Nanobody Recognition of a PilZ Domain-Containing Protein from Planctomycetota: A Computed Case Study

The target was a PilZ domain-containing protein from Planctomycetota, shown here as a sequence that may be one domain of a longer chain. PilZ domains are best known as bacterial receptors for the signaling molecule cyclic di-GMP. The binder was a nanobody, a single antibody domain that meets its target mainly through three loops, CDR1, CDR2 and CDR3. Residues are numbered sequentially along each chain shown, not by an antibody scheme.

Target sequence: MTTHDETVHGTGFISSTLSISGGSPLDGSATLFQLDGERFGEMHSLVELAISDQALEGRTAAPLSAGAAVSLGFEAPGTPARHGEVVKCDPCGEGWRIGIRLADAA

Starting nanobody sequence: QVQLVESGGGLVQAGGSLRLSCAASRSTSTITIMGWYRQAPGKQRELVADINLNGITDYADSVKGRFTIARDNAKNTAYLQMNSLKPEDTAVYYCNADDLENLEEDLWGQGTQVTVSS

Here is the predicted structure of the unmutated complex.
């Protein structure tokens, strides 16, 4: 497939638009909202995004807890909100590289 | 399984240059960020430079203006050009990468010695 490999895969509504091996960059930022724990309600901006059907990676200024349940809204047009779980949080420059396992859309 | 294959390094006099390479064993777009960390004897491993899939770079303050990171996305290969090398740059340099399809896996190269003599 020589086109559409940068197309964002979202929830089931958008799931069939383009396939390549692995994920692709996603323009713009995401807003992460924490859904559980002592940090419930915290909002964080994620930038430098890469996304697949099942995972999102980005960079944020503050660390997040592994295992946190989250909601994500995206600036990129046509990208529906997603739910997920934080599975990676590593120092990266002056911020943190965050990996999120995405749930299917409800 | 992705593996990182490192090359480059060696002994160079102060003021000299070296180029490190790091290739992911699978030529796919699933490798999101690639970069180098270094560790001198008795020191903690520290970030040197990284580059994401969009080509956005980050550098440690100690190397800004002297080192340049680049990547060739078609080959899933990153390059670190190290200019104006100082004895303080002597360390083992380790390539690091993330695989979006398996974010929990730590991908590290075996390390490449860089020695800068005065």
């Amino acid at each position: 497939m020589t086109t559409h490999d940068e197309t964002v895969h979202g929830t089931g509504f958008i799931s069939s638009t383009l396939s390549i091996s692995g994920g692709s960059p996603l323009d713009g930022s995401a807003t992460l909202f924490q859904l559980d724990g002592e940090r419930f309600g915290e909002m964080h901006s994620l930038v430098e995004l890469a996304i697949s059907d099942q995972a999102l990676e980005g960079r944020t200024a503050a660390p997040l807890s592994a295992g946190a349940a989250v909601s994500l809204g995206f600036e990129a047009p046509g990208t529906p909100a997603r739910h997920g779980e934080v599975v990676k949080c590593d120092p990266c420059g002056e911020g943190w590289r965050i990996g999120i396992r995405l749930a299917d859309a409800a | 399984q992705v593996q990182l294959v490192e090359s480059g390094g060696g002994l160079v006099q102060a003021g000299g240059s070296l180029r490190l390479s790091c290739a992911a064993s699978r030529s796919t777009s699933t490798i999101t960020i690639m970069g180098w960390y270094r560790q001198a004897p008795g020191k903690q491993r520290e970030l040197v430079a990284d580059i994401n899939l969009n080509g956005i770079t980050d550098y440690a303050d100690s190397v800004k203006g002297r080192f340049t990171i680049a990547r060739d996305n078609a080959k899933n290969t990153a390059y670190l050009q190290m200019n104006s090398l100082k004895p303080e740059d002597t360390a083992v340099y380790y390539c690091n990468a993330d695989d979006l399809e398996n974010l929990e896996e730590d991908l590290w190269g075996q390390g490449t010695q860089v020695t800068v003599s005065s």

The site combined strands and loops of the target. The strands supplied Ala55, Leu56, Glu57, Arg59, Val87, Lys88, Asp90, Cys92, Arg97, Gly99, Ile100 and Arg101. The loops supplied Gly22 to Leu26, Glu48 to Ser52, and Gly93. Small and apolar residues thus lay among charges of both signs. Structures and outcomes alike were computed by a structure prediction model, with each mutant's interface judged against that of the reference, the best design so far; nothing was measured.

1. The first mutant carried Leu53→Thr in CDR2 + Asp98→Asn in CDR3. The starting nanobody had no reliably modelled placement on the target, so the contacts of the old residues were unknown. The binder bearing both replacements was predicted to engage the target less tightly than the reference did, and the starting design was kept. The mutant had no dependable placement either, so the contacts do not explain the result. In chemical terms, one replacement exchanged an apolar side chain for a smaller polar one, and the other removed a negative charge.

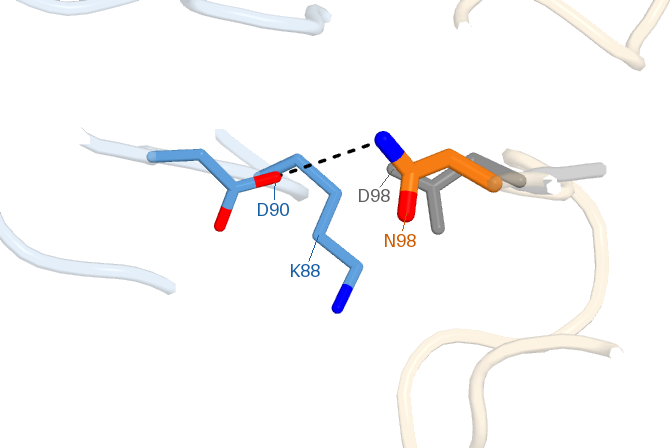
Asp98→Asn, with the old binder laid onto the new pose: old side chain gray, new one orange, and target residues Lys88 and Asp90 blue. In every panel, a dashed line is a polar contact in that particular model; the text follows the consensus of the predictions, so the two can differ.

2. The next mutant carried Asn54→Gln in CDR2, again without known contacts for the old residue. Predicted outcome: a gain of affinity, and Gln54 was carried forward. The binding pose was now modelled with confidence. Gln54 packed against target Pro25, and its side chain hydrogen-bonded to the backbone of target Leu49. Glutamine keeps the amide of asparagine on a longer side chain, and that extra reach may have helped.

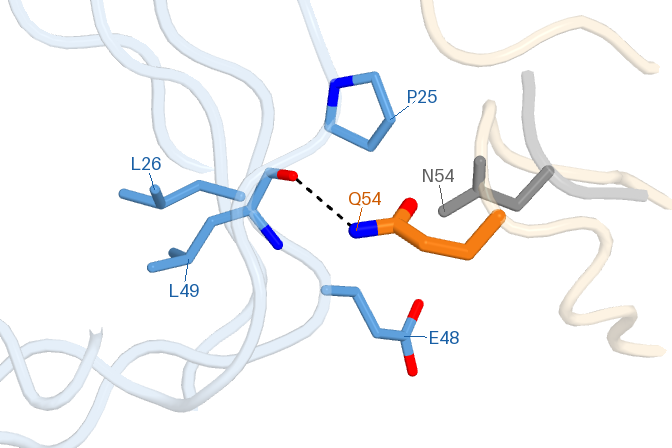
Asn54→Gln, shown with target residues Pro25, Leu26, Glu48 and Leu49.

3. Two neighbors in CDR1 were replaced together, Thr32→Arg + Ile33→Val. In the reference, Thr32 packed against target Ala50 and hydrogen-bonded to target Glu57, while Ile33 lay against target Arg97. Given these replacements, the binder would likely bind the target much worse, according to the prediction, and neither was kept. No trustworthy pose remained from which to read new contacts. Arginine is far bulkier than threonine, which may have been costly beside Ala50, but the pair was not separated.

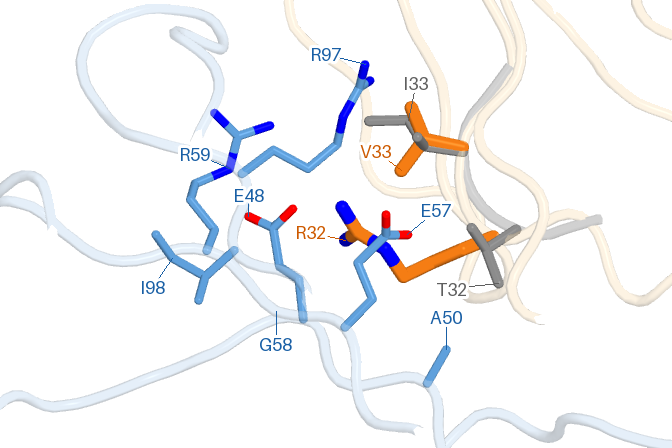
Thr32→Arg + Ile33→Val, with the mutant laid onto the earlier design's pose and target residues Glu48, Ala50, Glu57, Gly58, Arg59, Arg97 and Ile98 drawn.

4. This mutant joined Ile33→Leu in CDR1 + Asp106→Asn in CDR3. Ile33 packed against target Arg97. Asp106 formed a salt bridge with target Lys88 but also sat near the like charge of target Asp90. With the reference as the baseline, the pair was predicted to keep affinity about where it was, and the reference stood unchanged. Leu33 still packed against Arg97, and Asn106 hydrogen-bonded to Lys88. Elsewhere, binder Asp58 gained a hydrogen bond to the backbone of target Gly93 and binder Leu103 packed on target Ala55, while binder Asp98 no longer packed on Lys88. Losing the charge attraction to Lys88 may have been offset by losing the repulsion from Asp90.

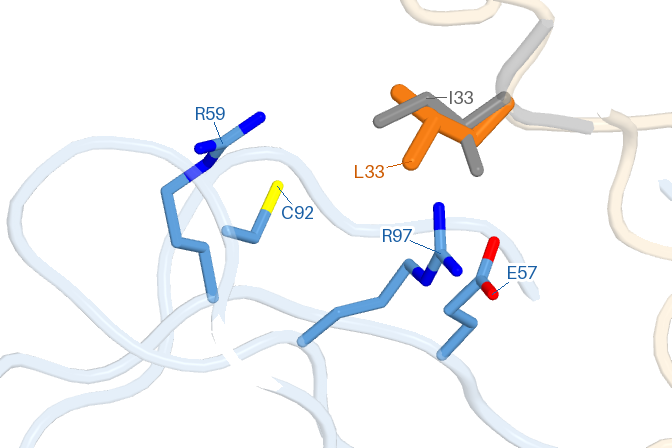
Ile33→Leu, shown with target residues Glu57, Arg59, Cys92 and Arg97.

5. Ile33→Phe in CDR1 was combined with Leu103→Asn in CDR3. Ile33 packed against target Arg97. Leu103 packed against target Val87 and Gly99, and its own backbone hydrogen-bonded to target Lys88. The modelled grip of this mutant on the target loosened greatly, and both replacements were dropped. The model offered no firm pose for either new side chain. A polar asparagine is probably a poor substitute for leucine beside Val87, though the mutant cannot show how much Phe33 contributed.

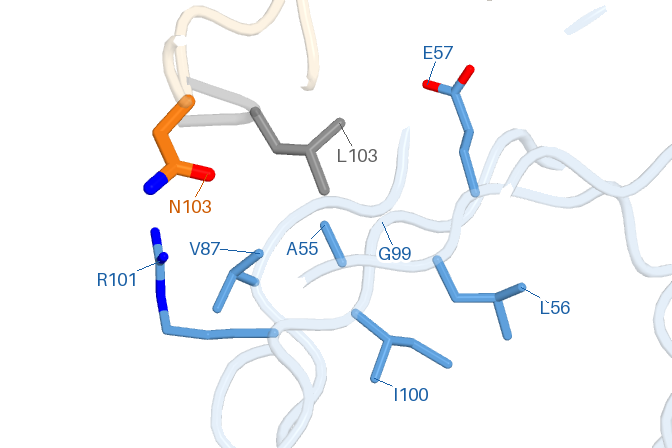
Leu103→Asn, with the mutant laid onto the earlier design's pose and target residues Ala55, Leu56, Glu57, Val87, Gly99, Ile100 and Arg101 drawn.

6. Three replacements came together: Ile33→Thr in CDR1 + Asp58→Ile in CDR2 + Glu101→Gly in CDR3. Ile33 packed against target Arg97, Asp58 only grazed target Arg59 and Gly93, and Glu101 lightly touched target Ser21. The combination seemed to diminish affinity in the prediction, and the reference was retained. None of the three new residues had a reliably placed contact. Threonine offers less apolar surface than isoleucine, a possible cause, but the other two changes could have contributed.

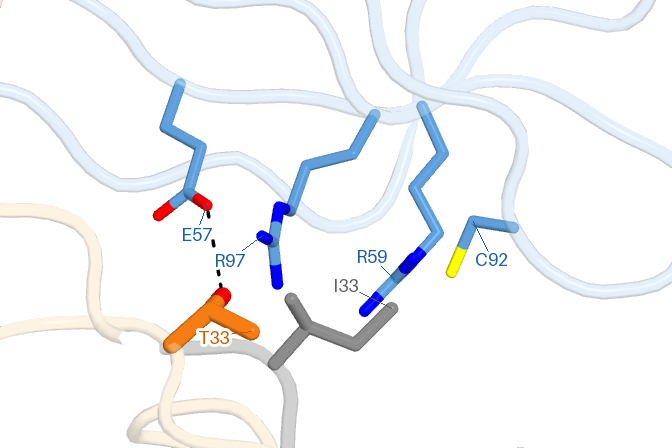
Ile33→Thr, shown with target residues Glu57, Arg59, Cys92 and Arg97.

7. Two CDR2 positions changed in this mutant, Asp50→His + Ile56→Val. Asp50 formed a salt bridge with target Arg59, and Ile56 packed against target Glu48. The binder bearing the pair was predicted to engage the target more tightly than the reference did, and both replacements were carried forward. His50 only brushed target Cys92 and Arg97, while Val56 still packed against Glu48. Binder Asp58 now formed a salt bridge with Arg59, and binder Asn96 lost a hydrogen bond to Arg97. The charge pairing with Arg59 had passed from Asp50 to Asp58, which may be why losing the acid at position 50 was tolerated.

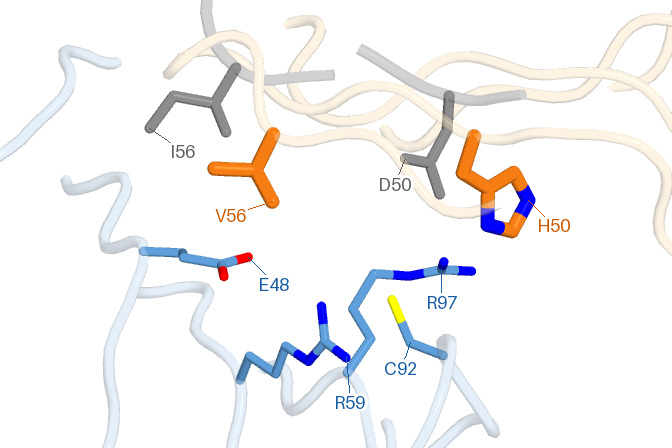
Asp50→His + Ile56→Val, shown with target residues Glu48, Arg59, Cys92 and Arg97.

8. Leu53→Met was a single replacement in CDR2, where Leu53 packed against target Pro25. Predicted outcome: no real change in affinity, so Leu53 stayed. Met53 packed against target Ser24, Pro25 and Ala50. Binder Ser29 gained a hydrogen bond to the backbone of target Ser21, and binder Asp58 gained one to the backbone of target Gly93. The added contacts brought no clear predicted benefit; leucine and methionine are both apolar and similar in size, which may be why they scored alike.

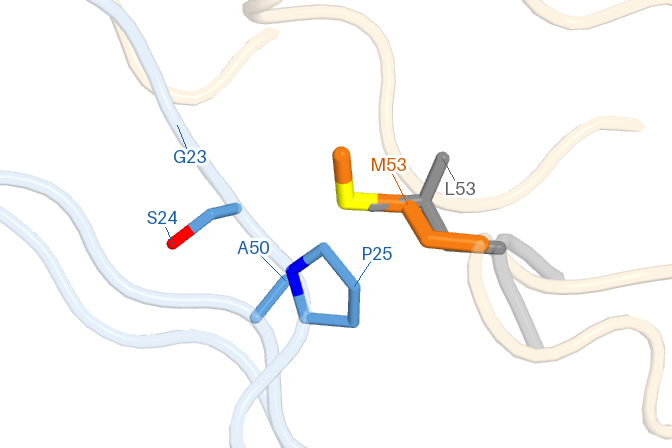
Leu53→Met, shown with target residues Gly23, Ser24, Pro25 and Ala50.

9. Ser29→His in CDR1 was paired with Leu103→Val in CDR3. Ser29 lightly touched target Ile20, Gly22 and Gly23. Leu103 packed against target Ala55, Val87 and Gly99, with its backbone still hydrogen-bonded to target Lys88. Given both replacements, the binder would likely bind the target far worse, by the model's estimate, and neither was adopted. The new side chains could not be placed with confidence. Valine is apolar but smaller than leucine, so it may have covered this patch less well; the part played by His29 is unknown.

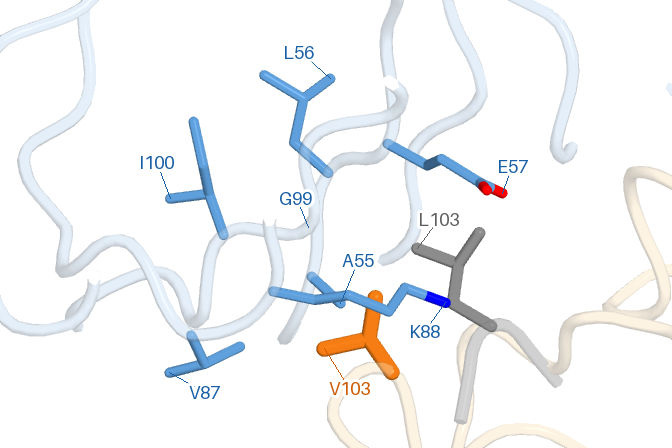
Leu103→Val, shown with target residues Ala55, Leu56, Glu57, Val87, Lys88, Gly99 and Ile100.

10. This mutant carried Asn52→Gly in CDR2 + Asn96→Ala + Asp98→Leu in CDR3. Asn52 hydrogen-bonded to target Glu48, and Asn96 grazed target Arg97. Asp98 formed salt bridges with target Lys88 and Arg97 and packed against both, as well as against target Glu57, whose like charge lay close by. With the reference as the baseline, the three replacements were predicted to lower affinity sharply, and the reference was kept. No clear pose survived. Leucine cannot make Asp98's two salt bridges, a likely part of the loss, though three changes were made at once.

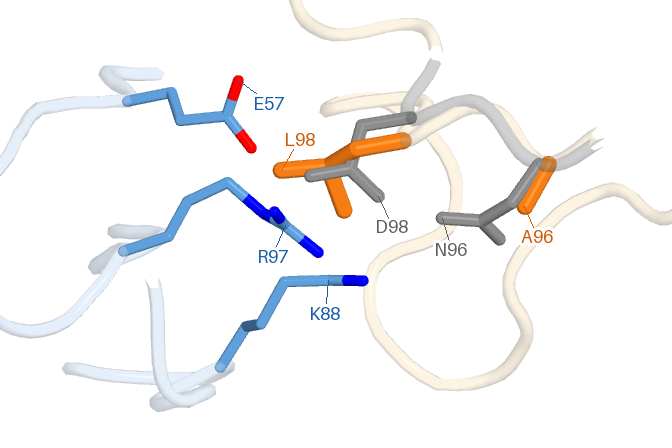
Asp98→Leu + Asn96→Ala, with the mutant laid onto the earlier design's pose and target residues Glu57, Lys88 and Arg97 drawn.

11. Asp58→Leu in CDR2 was joined with Glu101→Lys in CDR3. Asp58 formed a salt bridge with target Arg59 and packed against target Gly93; Glu101 made only slight contact with target Ser21. The computed grip of this mutant on the target loosened greatly, and both old residues were retained. The new contacts could not be read reliably. Leucine has no charge to pair with Arg59, which may explain much of the drop, but the charge reversal at position 101 was not tested apart.

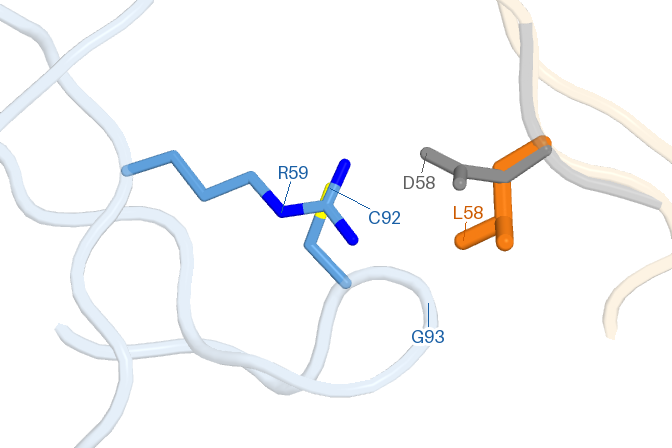
Asp58→Leu, with the mutant laid onto the earlier design's pose and target residues Arg59, Cys92 and Gly93 drawn.

12. The next mutant carried Thr32→Val + Ile33→Trp in CDR1 + Asn96→Tyr in CDR3. Thr32 packed against target Ala50 and hydrogen-bonded to target Glu57, Ile33 packed against target Arg97, and Asn96 grazed the same arginine. Together the replacements seemed to enhance affinity in the prediction, and all three were carried forward. Val32 packed against Ala50 and Glu57, Trp33 reached target Arg59, Cys92 and Arg97, and Tyr96 still only skimmed Arg97. Binder Leu100 newly packed on target Leu56, Leu103 on target Ile100, and Asp106 formed a salt bridge with Arg97. In exchange, binder Asp98 stopped packing on Glu57 and Lys88, and Leu103 lost its backbone hydrogen bond to Lys88. Tryptophan's large aromatic surface probably suited the two arginines, although its share of the gain was not isolated.

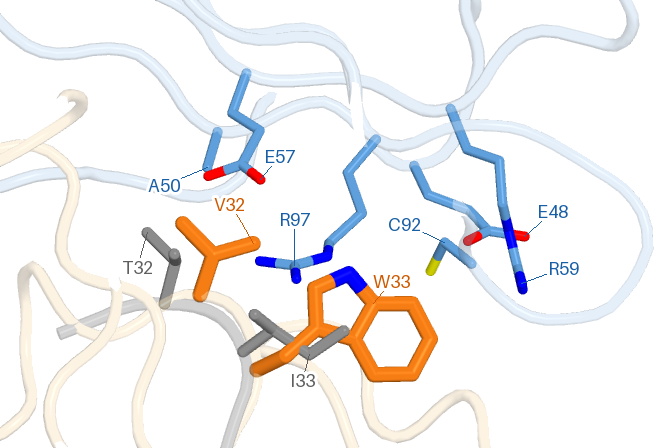
Ile33→Trp + Thr32→Val, shown with target residues Glu48, Ala50, Glu57, Arg59, Cys92 and Arg97.

13. Thr30→Ala in CDR1 was paired with Gln54→His in CDR2. Thr30 packed against target Gly22. Gln54 packed against target Glu48, and its side chain hydrogen-bonded to the backbone of target Leu49. The binder bearing both was predicted to engage the target more tightly than the reference did, and both replacements were kept. Ala30 packed against target Gly23. His54 packed against target Pro25 and Glu48 while keeping the hydrogen bond to Leu49, and binder Leu53 now also packed on target Ala50. Histidine's ring may have combined packing and polarity well here, but Ala30 arrived with it.

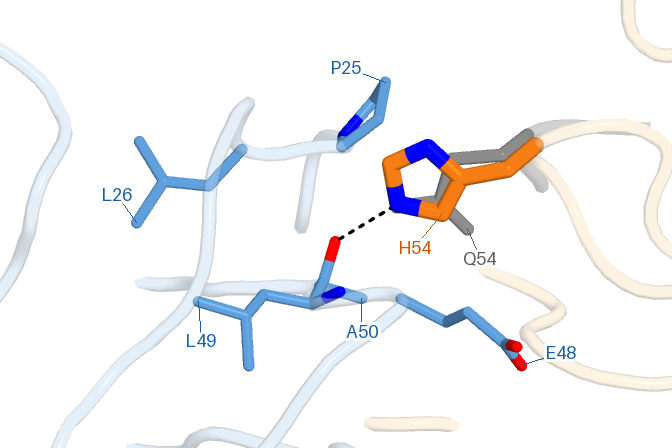
Gln54→His, shown with target residues Pro25, Leu26, Glu48, Leu49 and Ala50.

14. This mutant carried His54→Ala in CDR2 + Tyr96→Asn in CDR3. His54 packed against target Pro25 and Glu48 and hydrogen-bonded to the backbone of target Leu49; Tyr96 barely met target Arg97. Predicted outcome: a large loss of affinity, so the reference remained in place. Ala54 kept only the packing on Pro25, while Asn96 hydrogen-bonded to Arg97. The whole pose shifted. Binder Leu47 gained packing on target Cys92, Leu53 on target Ser24 and Asp98 on target Glu57, but Ala30 lost Gly23, Trp33 lost Arg59 and Asn52 lost its hydrogen bond to Glu48. Alanine is small and its side chain cannot hydrogen-bond, which may have weakened this anchor.

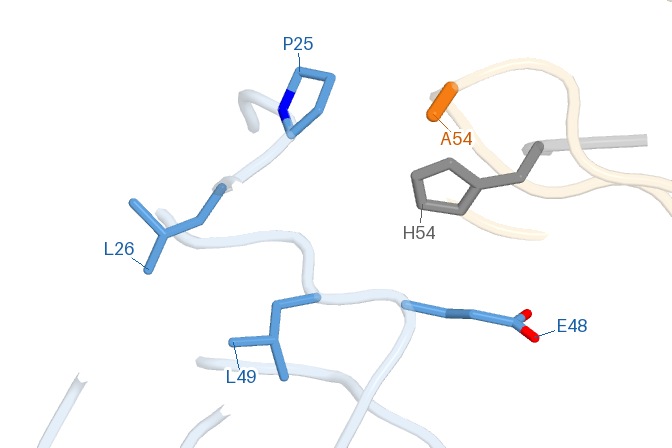
His54→Ala, shown with target residues Pro25, Leu26, Glu48 and Leu49.

15. Two CDR3 positions changed together, Leu100→Gln + Asp106→Ala. Leu100 packed against target Ala50, Ile51, Ala55, Leu56 and Glu57. Asp106 formed a salt bridge with target Arg97 and lay near the like charge of target Asp90. Given this pair, the binder would likely bind the target far worse, the model indicated, and neither replacement was taken up. The mutant's contacts remained unresolved. Polar glutamine was probably ill suited to Leu100's mostly apolar surroundings, though the lost acid at position 106 may also have mattered.

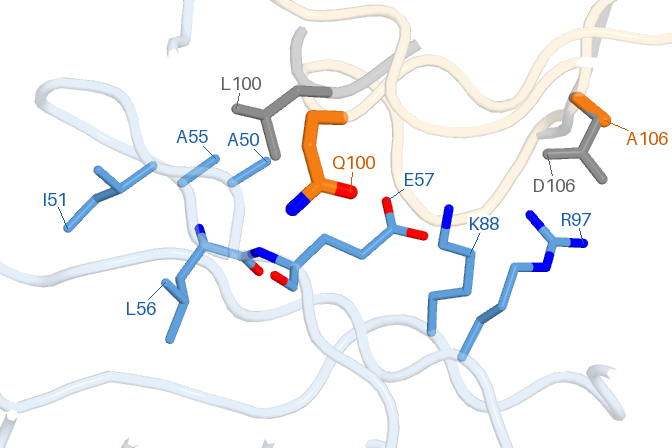
Leu100→Gln + Asp106→Ala, with the mutant laid onto the earlier design's pose and target residues Ala50, Ile51, Ala55, Leu56, Glu57, Lys88 and Arg97 drawn.

16. Val56→Gly in CDR2 was combined with Tyr96→Ile in CDR3. Val56 packed against target Glu48, and Tyr96 lightly touched target Arg97. With the reference as the baseline, the pair was predicted to lower affinity sharply, and both old residues stayed. Gly56 merely grazed Glu48, and Ile96 held no lasting contact. Binder Leu53 lost its packing on target Pro25 and Ala50. Binder Asp58 exchanged its salt bridge with target Arg59 for a hydrogen bond to the backbone of target Gly93, while Asp106 gained a salt bridge with target Lys88. Glycine has no side chain with which to cover Glu48, a plausible contributor to the loss.

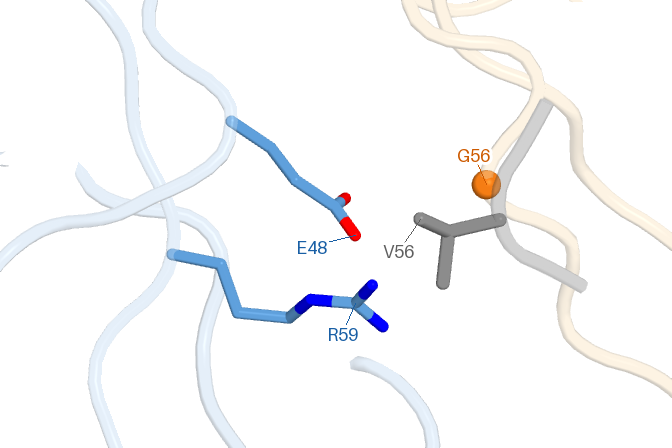
Val56→Gly, shown with target residues Glu48 and Arg59.

17. This mutant carried Leu53→Ile in CDR2 + Leu100→Tyr + Glu104→Phe in CDR3. Leu53 packed against target Pro25 and Ala50, Leu100 against target Ala50, Ile51, Ala55, Leu56 and Glu57, and Glu104 formed a salt bridge with target Arg101. The predicted grip of this mutant on the target loosened greatly, and the reference was left as it was. No new contact could be assigned with confidence. Phenylalanine cannot replace the charge pairing with Arg101, one probable cost among three untested separately.

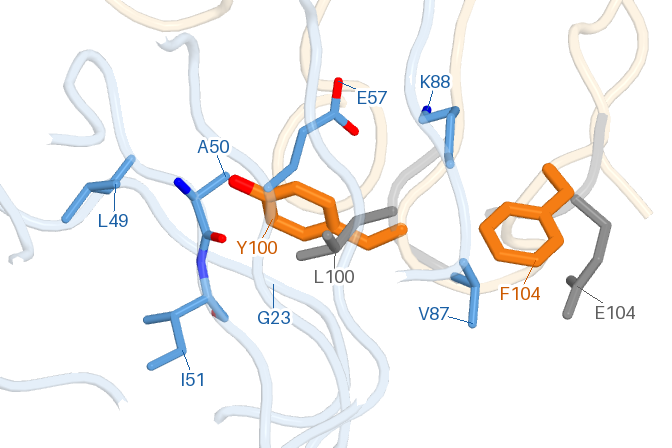
Leu100→Tyr + Glu104→Phe, with the mutant laid onto the earlier design's pose and target residues Gly23, Leu49, Ala50, Ile51, Glu57, Val87 and Lys88 drawn.

The best design overall was therefore the mutant of the thirteenth trial. It differed from the starting nanobody by Thr30→Ala, Thr32→Val, Ile33→Trp, Asp50→His, Asn54→His, Ile56→Val and Asn96→Tyr, and its predicted binding was far better than that of the start.

Final nanobody sequence: QVQLVESGGGLVQAGGSLRLSCAASRSTSAIVWMGWYRQAPGKQRELVAHINLHGVTDYADSVKGRFTIARDNAKNTAYLQMNSLKPEDTAVYYCYADDLENLEEDLWGQGTQVTVSS

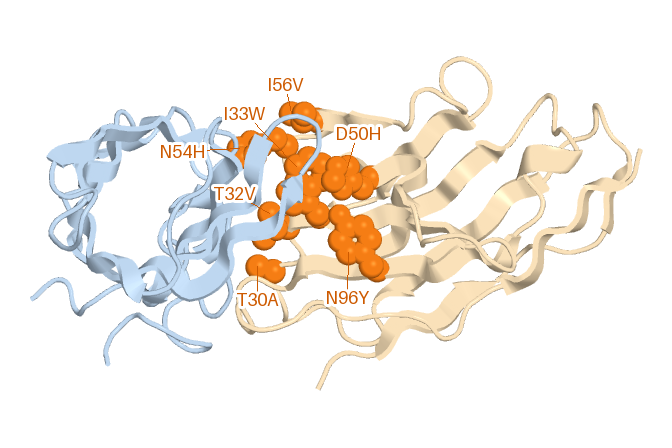
The whole final complex, with the target in pale blue, the binder in pale orange, and the side chains that differ from the start as orange spheres.

Taken together, the predictions favored a binder that matched a divided site with divided chemistry. In CDR1, position 33 suited a large apolar or aromatic side chain against target Arg59, Cys92 and Arg97: tryptophan came with a gain, leucine with no change, and valine, threonine and phenylalanine with losses, always in company. Small residues at positions 30 and 32 fitted beside target Gly23 and Ala50.

In CDR2, position 54 favored a side chain that could both pack near target Pro25 and hydrogen-bond to the backbone of Leu49; glutamine helped on its own, and histidine was part of a further gain. Leucine or methionine served at position 53, a modest apolar residue such as valine at 56 to cover target Glu48, and an acid at 58 to pair with target Arg59.

In CDR3, leucines at 100 and 103 filled the apolar parts of the site, and every replacement tried there accompanied a large predicted loss. Acids at 98 and 104 answered target Lys88, Arg97 and Arg101. The acid at 106 paired with Arg97, but its need is less certain, since asparagine there was tolerated in an earlier reference.

The predictions advised against polar or shortened side chains at the leucine positions, removal of the acids facing target arginines and lysine, and alanine at position 54. Most of these warnings rest on combined replacements, so they are best read as likely preferences until single changes, and experiments, test them.